The target is acylphosphatase from Alphaproteobacteria.

Target sequence: MFKINIYGKVQGVSYRAWFKKTAELMDIRGCVYNNDDGSVEALVNCNKEELIKLIGLCHQGSKLSEVNRVEYYLLSDIPLIKNQKGFIIKY

Starting nanobody, numbered sequentially along the chain: QVQLQESGGGLVQPGGSLRLSCAASGTNFYSLLMGWYRQAPGKERELVASILSDGTATYAESVEGRFTISRDNVKNTLYLQMNSLKPEDTAMYYCRDLLYGSWGQGTQVTVSS

The two are predicted to dock like this:
């Protein structure tokens, strides 16, 4: 399980909707949400190969987004998304 | 930011080998997440191999067992060893820094009899 942090012009530009659709196409479970610092954060249940493909796509993002950097972190088991069905946007 | 320069491409016969290099320069070249991509004519750029900061490598199924990614953190250089090359491996090959999303200029690999 991984956390992804996306920095740049990524809020108010349909980035979370783009992320949700992208994750669904890859059959990745989890969630995505806006952080108070202006970044987007996602929690993803995937393997390392899937993670790397997803990070590469995050740099493209939605049409109006401008991504400056993407960081990832390995997480221990987090109960919140352990049984998550599909991929959701959290508000 | 990171500047990336690929080298080592060329023309090779089927079954042959090439070793690609990607020299990285810039500040903060630490355990960068890096990958090799390729783009054949008329196709989209595709991920071929990647290497995580802990040294774990991942490969596209089409190249697994034939290609090996590695890096030298002292020389700040990413490598792709390509063995048992096939005509379908013909493409422009790019290295990429996945922290900032930077691309190299590319190096051409052509596999023909």
């Amino acid at each position: 399980m991984f956390k992804i942090n996306i920095y740049g012009k990524v809020q108010g530009v349909s980035y979370r909707a783009w992320f949700k659709k992208t994750a669904e196409l890859m059959d990745i479970r989890g969630c995505v949400y806006n952080n108070d610092d202006g970044s987007v954060e996602a929690l993803v249940n995937c393997n390392k190969e899937e993670l790397i493909k997803l990070i590469g796509l995050c740099h493209q993002g939605s049409k109006l987004s401008e991504v400056n950097r993407v960081e990832y972190y390995l997480l221990s088991d987090i109960p919140l998304i352990k049984n998550q069905k599909g991929f959701i946007i959290k508000y | 930011q990171v500047q990336l320069q690929e080298s080592g491409g060329g023309l090779v016969q089927p079954g042959g080998s090439l070793r690609l290099s990607c020299a990285a320069s810039g500040t903060n070249f630490y355990s960068l997440l890096m990958g090799w991509y390729r783009q054949a004519p008329g196709k989209e750029r595709e991920l071929v191999a990647s290497i995580l900061s802990d040294g774990t490598a991942t490969y596209a199924e089409s190249v697994e067992g034939r290609f090996t990614i590695s890096r030298d953190n002292v020389k700040n250089t990413l490598y792709l060893q390509m063995n048992s090359l096939k005509p379908e491996d013909t493409a422009m090959y790019y290295c990429r820094d996945l922290l900032y999303g930077s691309w190299g200029q590319g190096t051409q690999v052509t596999v023909s009899s």

Every structure and every effect on binding described here is computed, and none has been measured.

Problem: What does L52I/S53G/Y59H, all in the nanobody's CDR2, do to the starting design, our first reference?

Solution: Predicted affinity is much lower. In the reference, the binder's Leu52 rests against the target's Lys48, Ile52 and Tyr72, while Ser53 and Tyr59 only graze the target. The variant has no reliable modelled complex. Branching closer to the backbone at position 52 or a more flexible glycine at 53 could disturb the loop, but the three replacements cannot be separated.

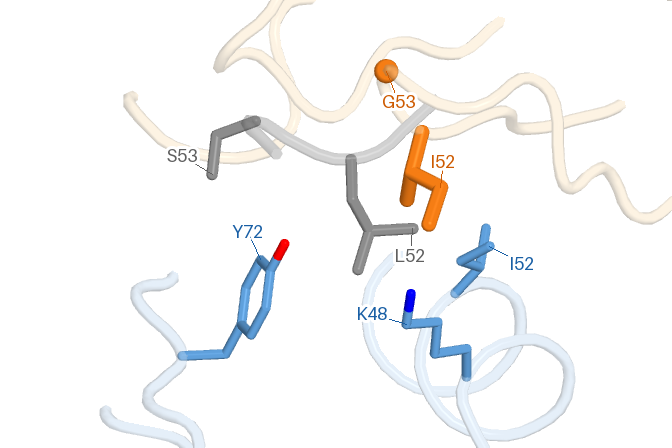
L52I and S53G beside the target's Lys48, Ile52 and Tyr72, with old side chains in gray, new ones in orange and target residues in blue. Throughout, dashed lines are the polar contacts of just the one model drawn; the description keeps to bonds found in a majority of the models.

Problem: How does T56I/Y100M, spanning CDR2 and CDR3, compare with the reference?

Solution: The pair is computed to be strongly unfavorable. The binder's Thr56 brushes the target's Lys48, and Tyr100 lies against the target's Arg69. An aromatic ring makes a good partner for arginine's flat, charged tip, so losing it may matter, though the variant's placement is too uncertain to tell.

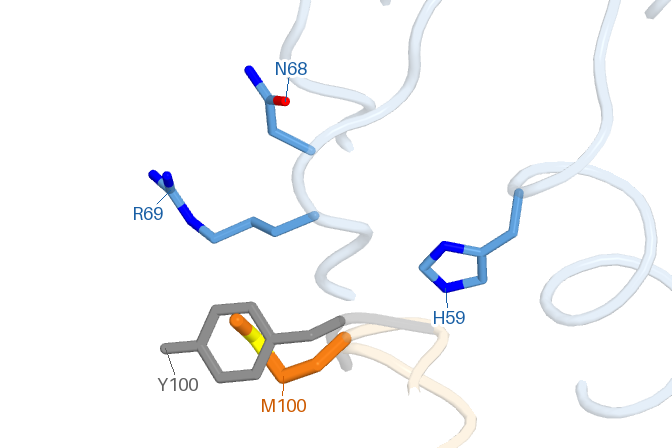
Y100M, laid onto the reference pose, near the target's His59, Asn68 and Arg69.

Problem: What happens with R96P/L99D/Y100R in CDR3?

Solution: Predicted affinity is far lower. In the reference, the binder's Arg96 hydrogen-bonds to the backbone of the target's Gly56, and Leu99 pairs backbone to backbone with the target's Val70. Proline cannot donate the first of these bonds, and Arg100 would bring positive charge toward the target's Arg69. Either might contribute, but no trustworthy complex emerges.

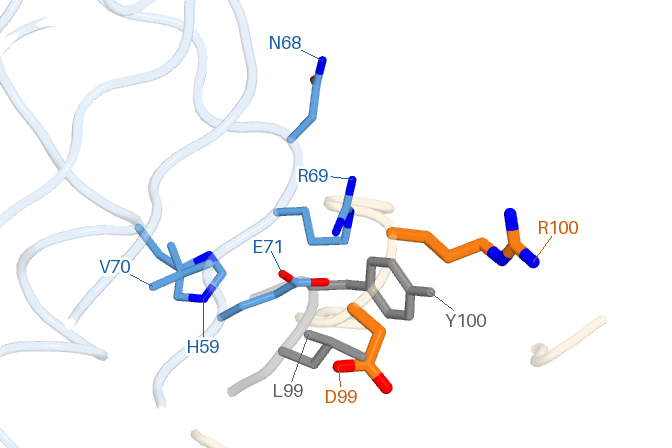
L99D and Y100R with the target's His59, Asn68, Arg69, Val70 and Glu71.

Problem: What is the effect of L99Y alone?

Solution: It is computed to be very unfavorable, and the nanobody can no longer be placed with confidence. Tyrosine has the same backbone atoms that leucine uses to bond with the target's Val70, so the known contacts do not explain the drop. The starting design remains the reference.

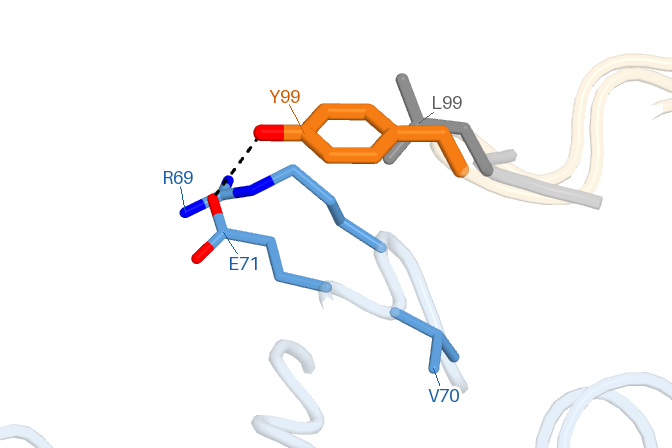
L99Y next to the target's Arg69, Val70 and Glu71.

Problem: How does the neighboring CDR3 position respond to L98N?

Solution: Predicted affinity is much lower, with no dependable binding geometry. The binder's Leu98 makes a backbone hydrogen bond to the target's His59, which asparagine could also make in principle. That suggests the nonpolar side chain matters here, beside the target's helix.

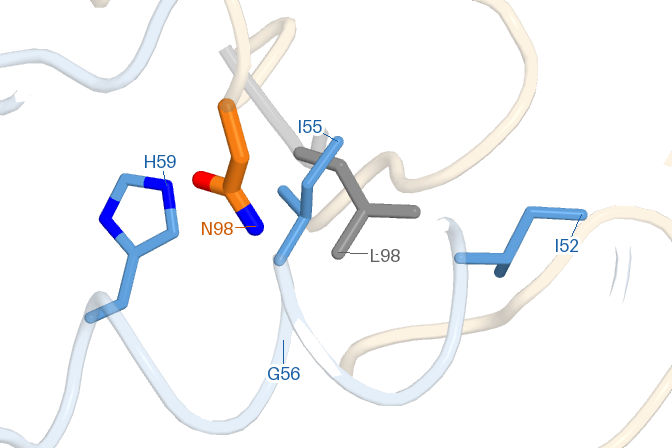
L98N with the target's Ile52, Ile55, Gly56 and His59.

Problem: What does L52M do in CDR2?

Solution: Predicted affinity is higher, and this variant becomes the reference. The binder's Met52 meets the same target residues as leucine did: Lys48, Ile52 and Tyr72. Its flexible, unbranched chain may settle among them more easily, although the contacts alone do not show why it gains.

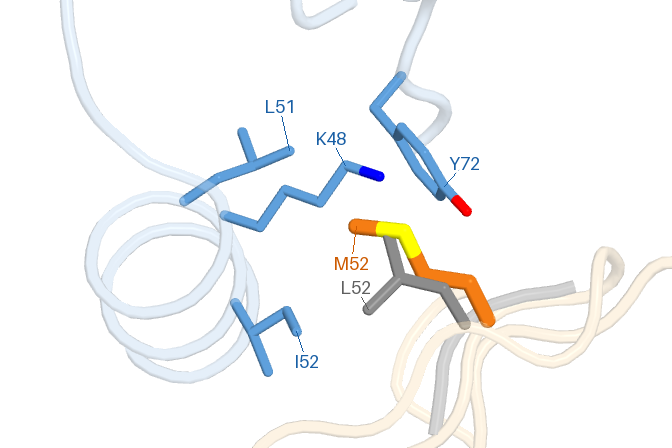
L52M among the target's Lys48, Leu51, Ile52 and Tyr72.

Problem: How does T56W/L98S fare on the Met52 design?

Solution: It is computed to be highly unfavorable and yields no credible complex. In this reference, the binder's Thr56 sits against the target's Lys48, and Leu98 leans on the target's Ile55. Serine would give up that hydrophobic contact, echoing the asparagine result, but the bulky tryptophan could also be responsible.

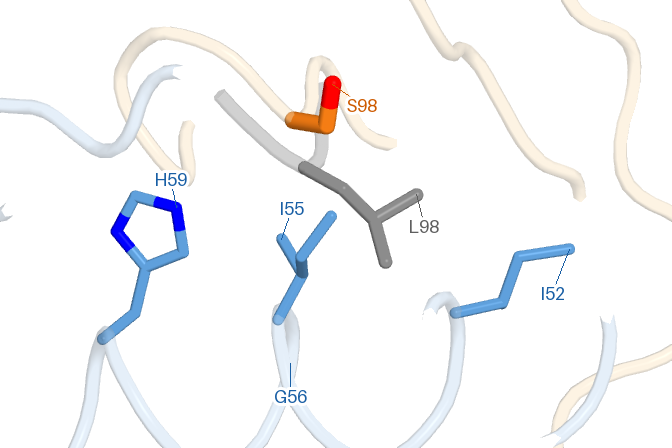
L98S near the target's Ile52, Ile55, Gly56 and His59.

Problem: What comes of Y59F/R96Y/L99I, across CDR2 and CDR3?

Solution: Predicted affinity is lower. The binder's Ile99 keeps the backbone bond to the target's Val70 and adds contact with its Arg69, Val70 and Tyr72, while Thr56 gains a hydrogen bond to the target's Lys48. Phe59 stays as peripheral as the tyrosine was. Arg96 only skims the target's Gly56 and His59 in this reference, and Tyr96 skims just His59. The contacts offer no clear cause, a reminder that adding them need not improve a design.

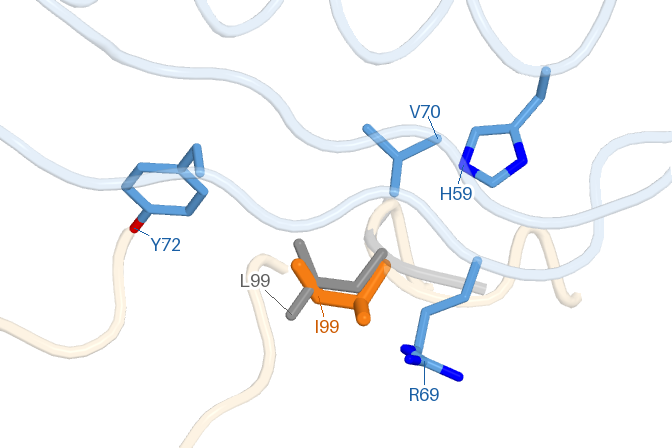
L99I with the target's His59, Arg69, Val70 and Tyr72.

Problem: What about S50W/R96H/L99I, in the same two loops?

Solution: This combination is computed to be strongly unfavorable, and its position on the target is unresolved. The binder's Ser50 lies directly against the target's Ile52, where tryptophan may not fit. Ile99 was compatible with a defined complex in the previous round, which casts more suspicion on the other two replacements without isolating either.

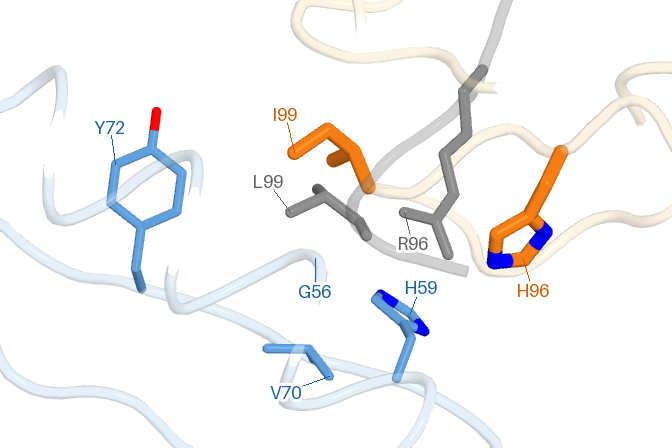
L99I and R96H near the target's Gly56, His59, Val70 and Tyr72.

Problem: What does S50D do by itself?

Solution: Predicted affinity is far lower, and no convincing pose remains. Aspartate is larger than the binder's serine and would put a charge against the target's hydrophobic Ile52. Both crowding and the cost of stripping water from a carboxylate are plausible reasons.

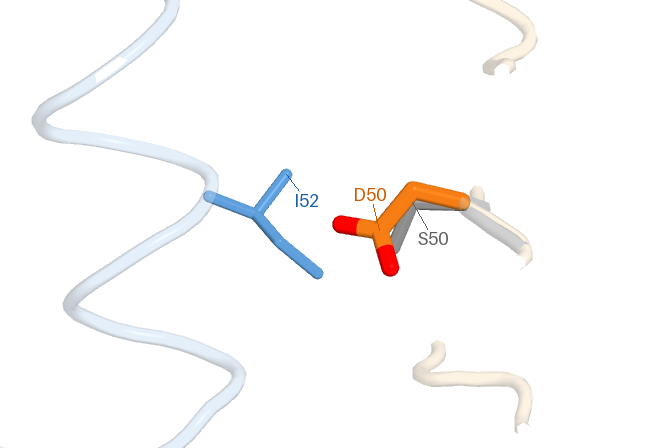
S50D, laid onto the reference pose, beside the target's Ile52.

Problem: How does M52G/L99D, in CDR2 and CDR3, change things?

Solution: The pair is computed to be very unfavorable. Glycine removes the binder side chain that reaches the target's Lys48, Ile52 and Tyr72, while aspartate introduces charge at the backbone pairing with the target's Val70. Without a reliable complex, neither can be singled out, and the Met52 design stays as the reference.

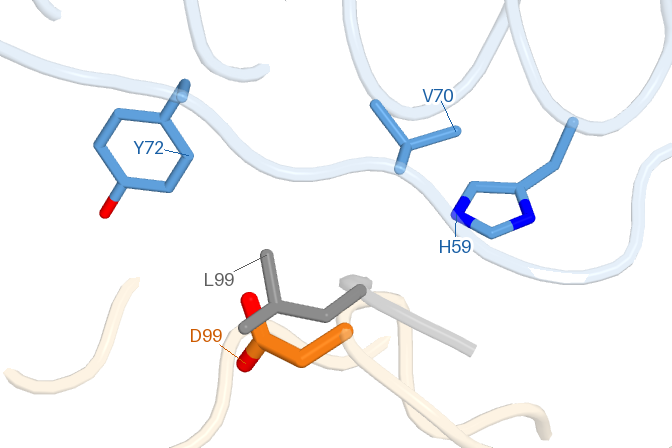
L99D with the target's His59, Val70 and Tyr72.

Problem: What is the result of S50G/T58I in CDR2?

Solution: Predicted affinity is higher, and both replacements carry forward into a new reference. The binder's Thr58 made only glancing contact with the target's Lys48, Glu49 and Ile52, whereas Ile58 nestles against them. Lysine and glutamate have hydrocarbon stems that can suit such a nonpolar partner.

Meanwhile, Gly50 scarcely reaches the target's Ile52, which loses contact with the binder's Met52 and gains it with Leu47 in the framework. Removing the serine side chain may let the helix sit differently, though the credit belongs to the pair.

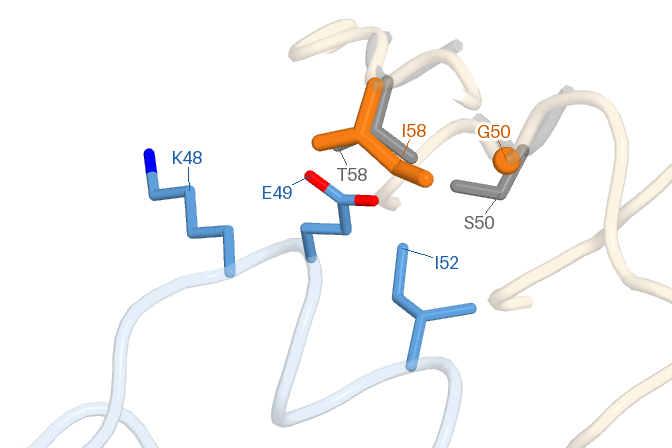
T58I and S50G with the target's Lys48, Glu49 and Ile52.

Problem: What follows from L33M/M52L/L99Y, one replacement in each CDR?

Solution: The set is computed to be favorable and becomes the reference. The binder's Met33 keeps leucine's contacts with the target's Ile52, Ile55 and Tyr72 and extends to its Leu51. Tyr99 retains the backbone bond to the target's Val70, and now also lies along its Arg69 and Glu71, hydrogen-bonding to both.

The restored Leu52 holds on to the target's Lys48 but gives up methionine's contact with Tyr72. Elsewhere, the binder's Leu47 reaches the target's Lys53, and Asp54 regains the salt bridge to Lys48 seen in the starting design. Since L99Y alone did so poorly earlier, its effect appears to depend on the surrounding sequence.

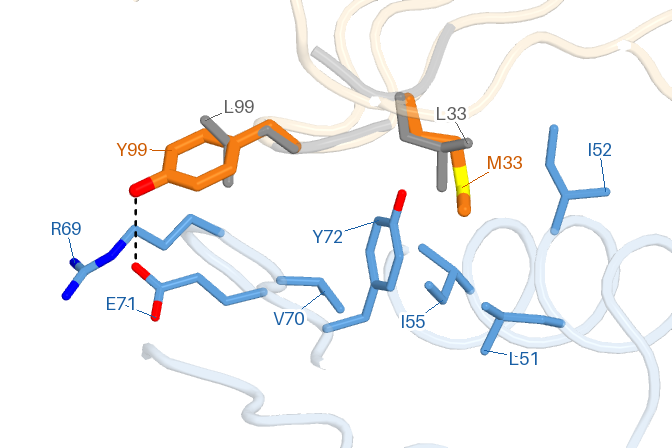
L99Y and L33M with the target's Leu51, Ile52, Ile55, Arg69, Val70, Glu71 and Tyr72.

Problem: How does G101R, further along CDR3, affect this reference?

Solution: Predicted affinity is much lower, and the modelled complex becomes unreliable. The binder's Gly101 is only just within reach of the target's His59. Arginine might crowd that spot, repel the target's nearby Arg69 or hinder a backbone shape that glycine allows.

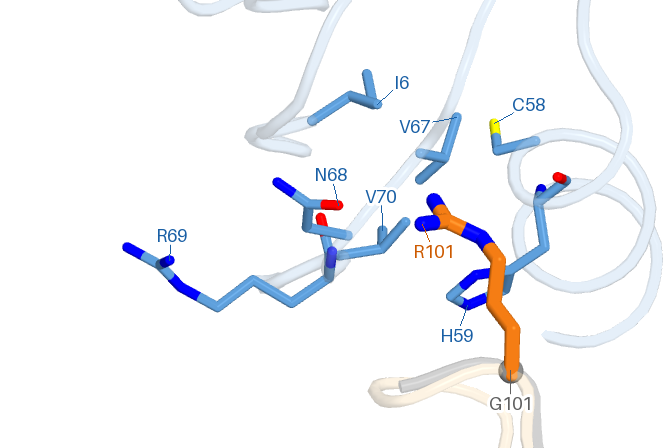
G101R, laid onto the reference pose, near the target's Cys58, His59, Asn68, Arg69 and Val70.

Problem: What does M33P/I58T/Y99L do across the three loops?

Solution: It is computed to be unfavorable. Of methionine's partners on the target, the binder's Pro33 keeps only Tyr72. Thr58 touches the target's Glu49 and Ile52 in place of Lys48 and Glu49. Leu99 preserves the backbone bond to the target's Val70 but loses tyrosine's grip on Arg69 and Glu71, and Arg96 no longer presses against the target's Gly56. These losses probably add up, in unknown proportions.

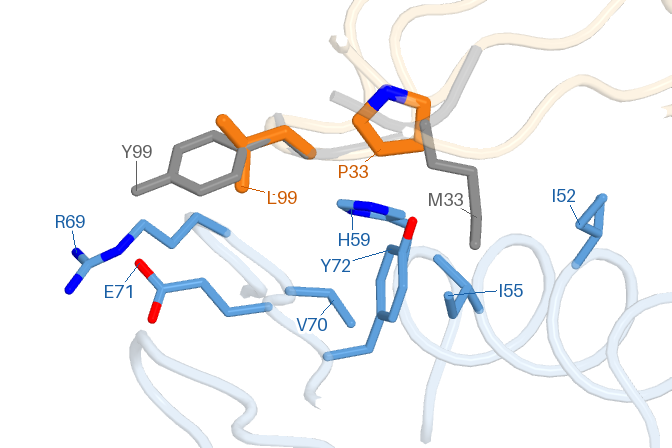
Y99L and M33P with the target's Ile52, Ile55, Arg69, Val70, Glu71 and Tyr72.

Problem: What happens with G50L in CDR2?

Solution: Predicted affinity is far lower. The binder's Leu50 does make contact with the target's Ile52, but Met33 loses the target's Leu51 and Ile52, and Leu47 loses its Lys53. The added side chain seems to act as a wedge, holding its neighbors away from the helix.

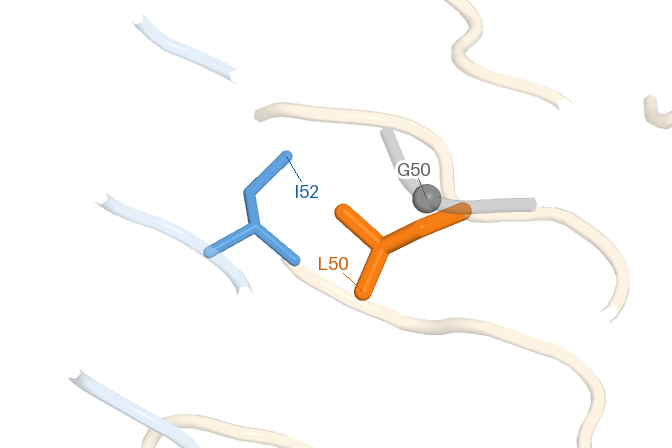
G50L beside the target's Ile52.

Problem: And what happens with G50T?

Solution: It is computed to be strongly unfavorable as well. The binder's Thr50 meets the target's Ile52, and Met33 and Leu47 lose the same contacts as with leucine. Polar, nonpolar and charged side chains larger than serine have all done badly here, which points to limited space.

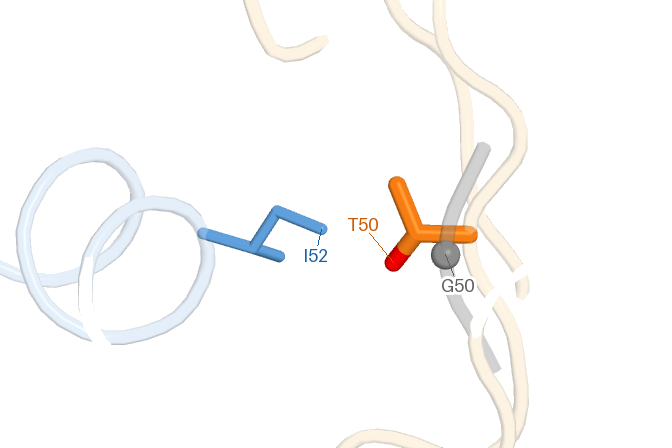
G50T beside the target's Ile52.

The best design overall is the reference from round 13, which differs from the start by L33M/S50G/T58I/L99Y. Its modelled interface is confident, and its predicted affinity is much higher than that of the starting nanobody.

Final sequence: QVQLQESGGGLVQPGGSLRLSCAASGTNFYSLMMGWYRQAPGKERELVAGILSDGTAIYAESVEGRFTISRDNVKNTLYLQMNSLKPEDTAMYYCRDLYYGSWGQGTQVTVSS

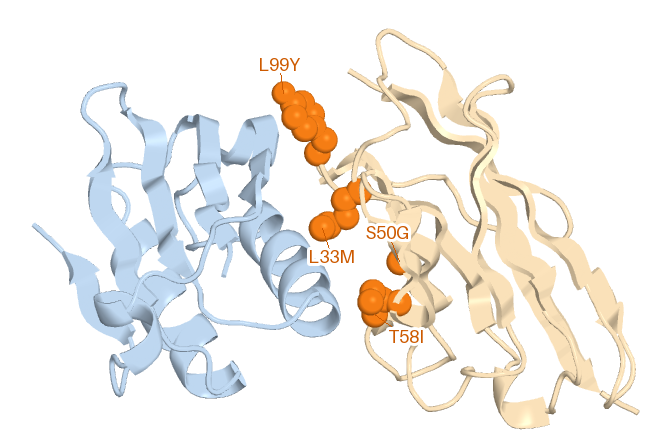
The whole final complex, with the target in pale blue, the binder in pale orange and the side chains that differ from the start as orange spheres.

Along the target's helix, the predictions favor hydrophobic side chains arranged around an open space. The binder's Met33 covers the target's Leu51, Ile52, Ile55 and Tyr72, while Leu47, Ile58 and Leu98 provide further nonpolar contact. Position 50 does best very small, with glycine in the best design. The target's Lys48 is met in two ways, by nonpolar contact from the binder's Leu52 and Ile58 and by polar bonds from Asp54 and Thr56. Nearby, the binder's Ser53 hydrogen-bonds to the target's Tyr72.

Around CDR3, the predictions favor keeping the hydrogen bonds from the binder's Arg96 to the target's Gly56, from the Leu98 backbone to its His59, and from the backbone at position 99 to its Val70. Tyrosines at 99 and 100 suit the target's Arg69, with Tyr99 also engaging Glu71, although Tyr99 is favored only in company with other replacements. The changes to avoid, by these calculations, are anything larger than serine at position 50, a small polar residue at 98 and arginine at 101.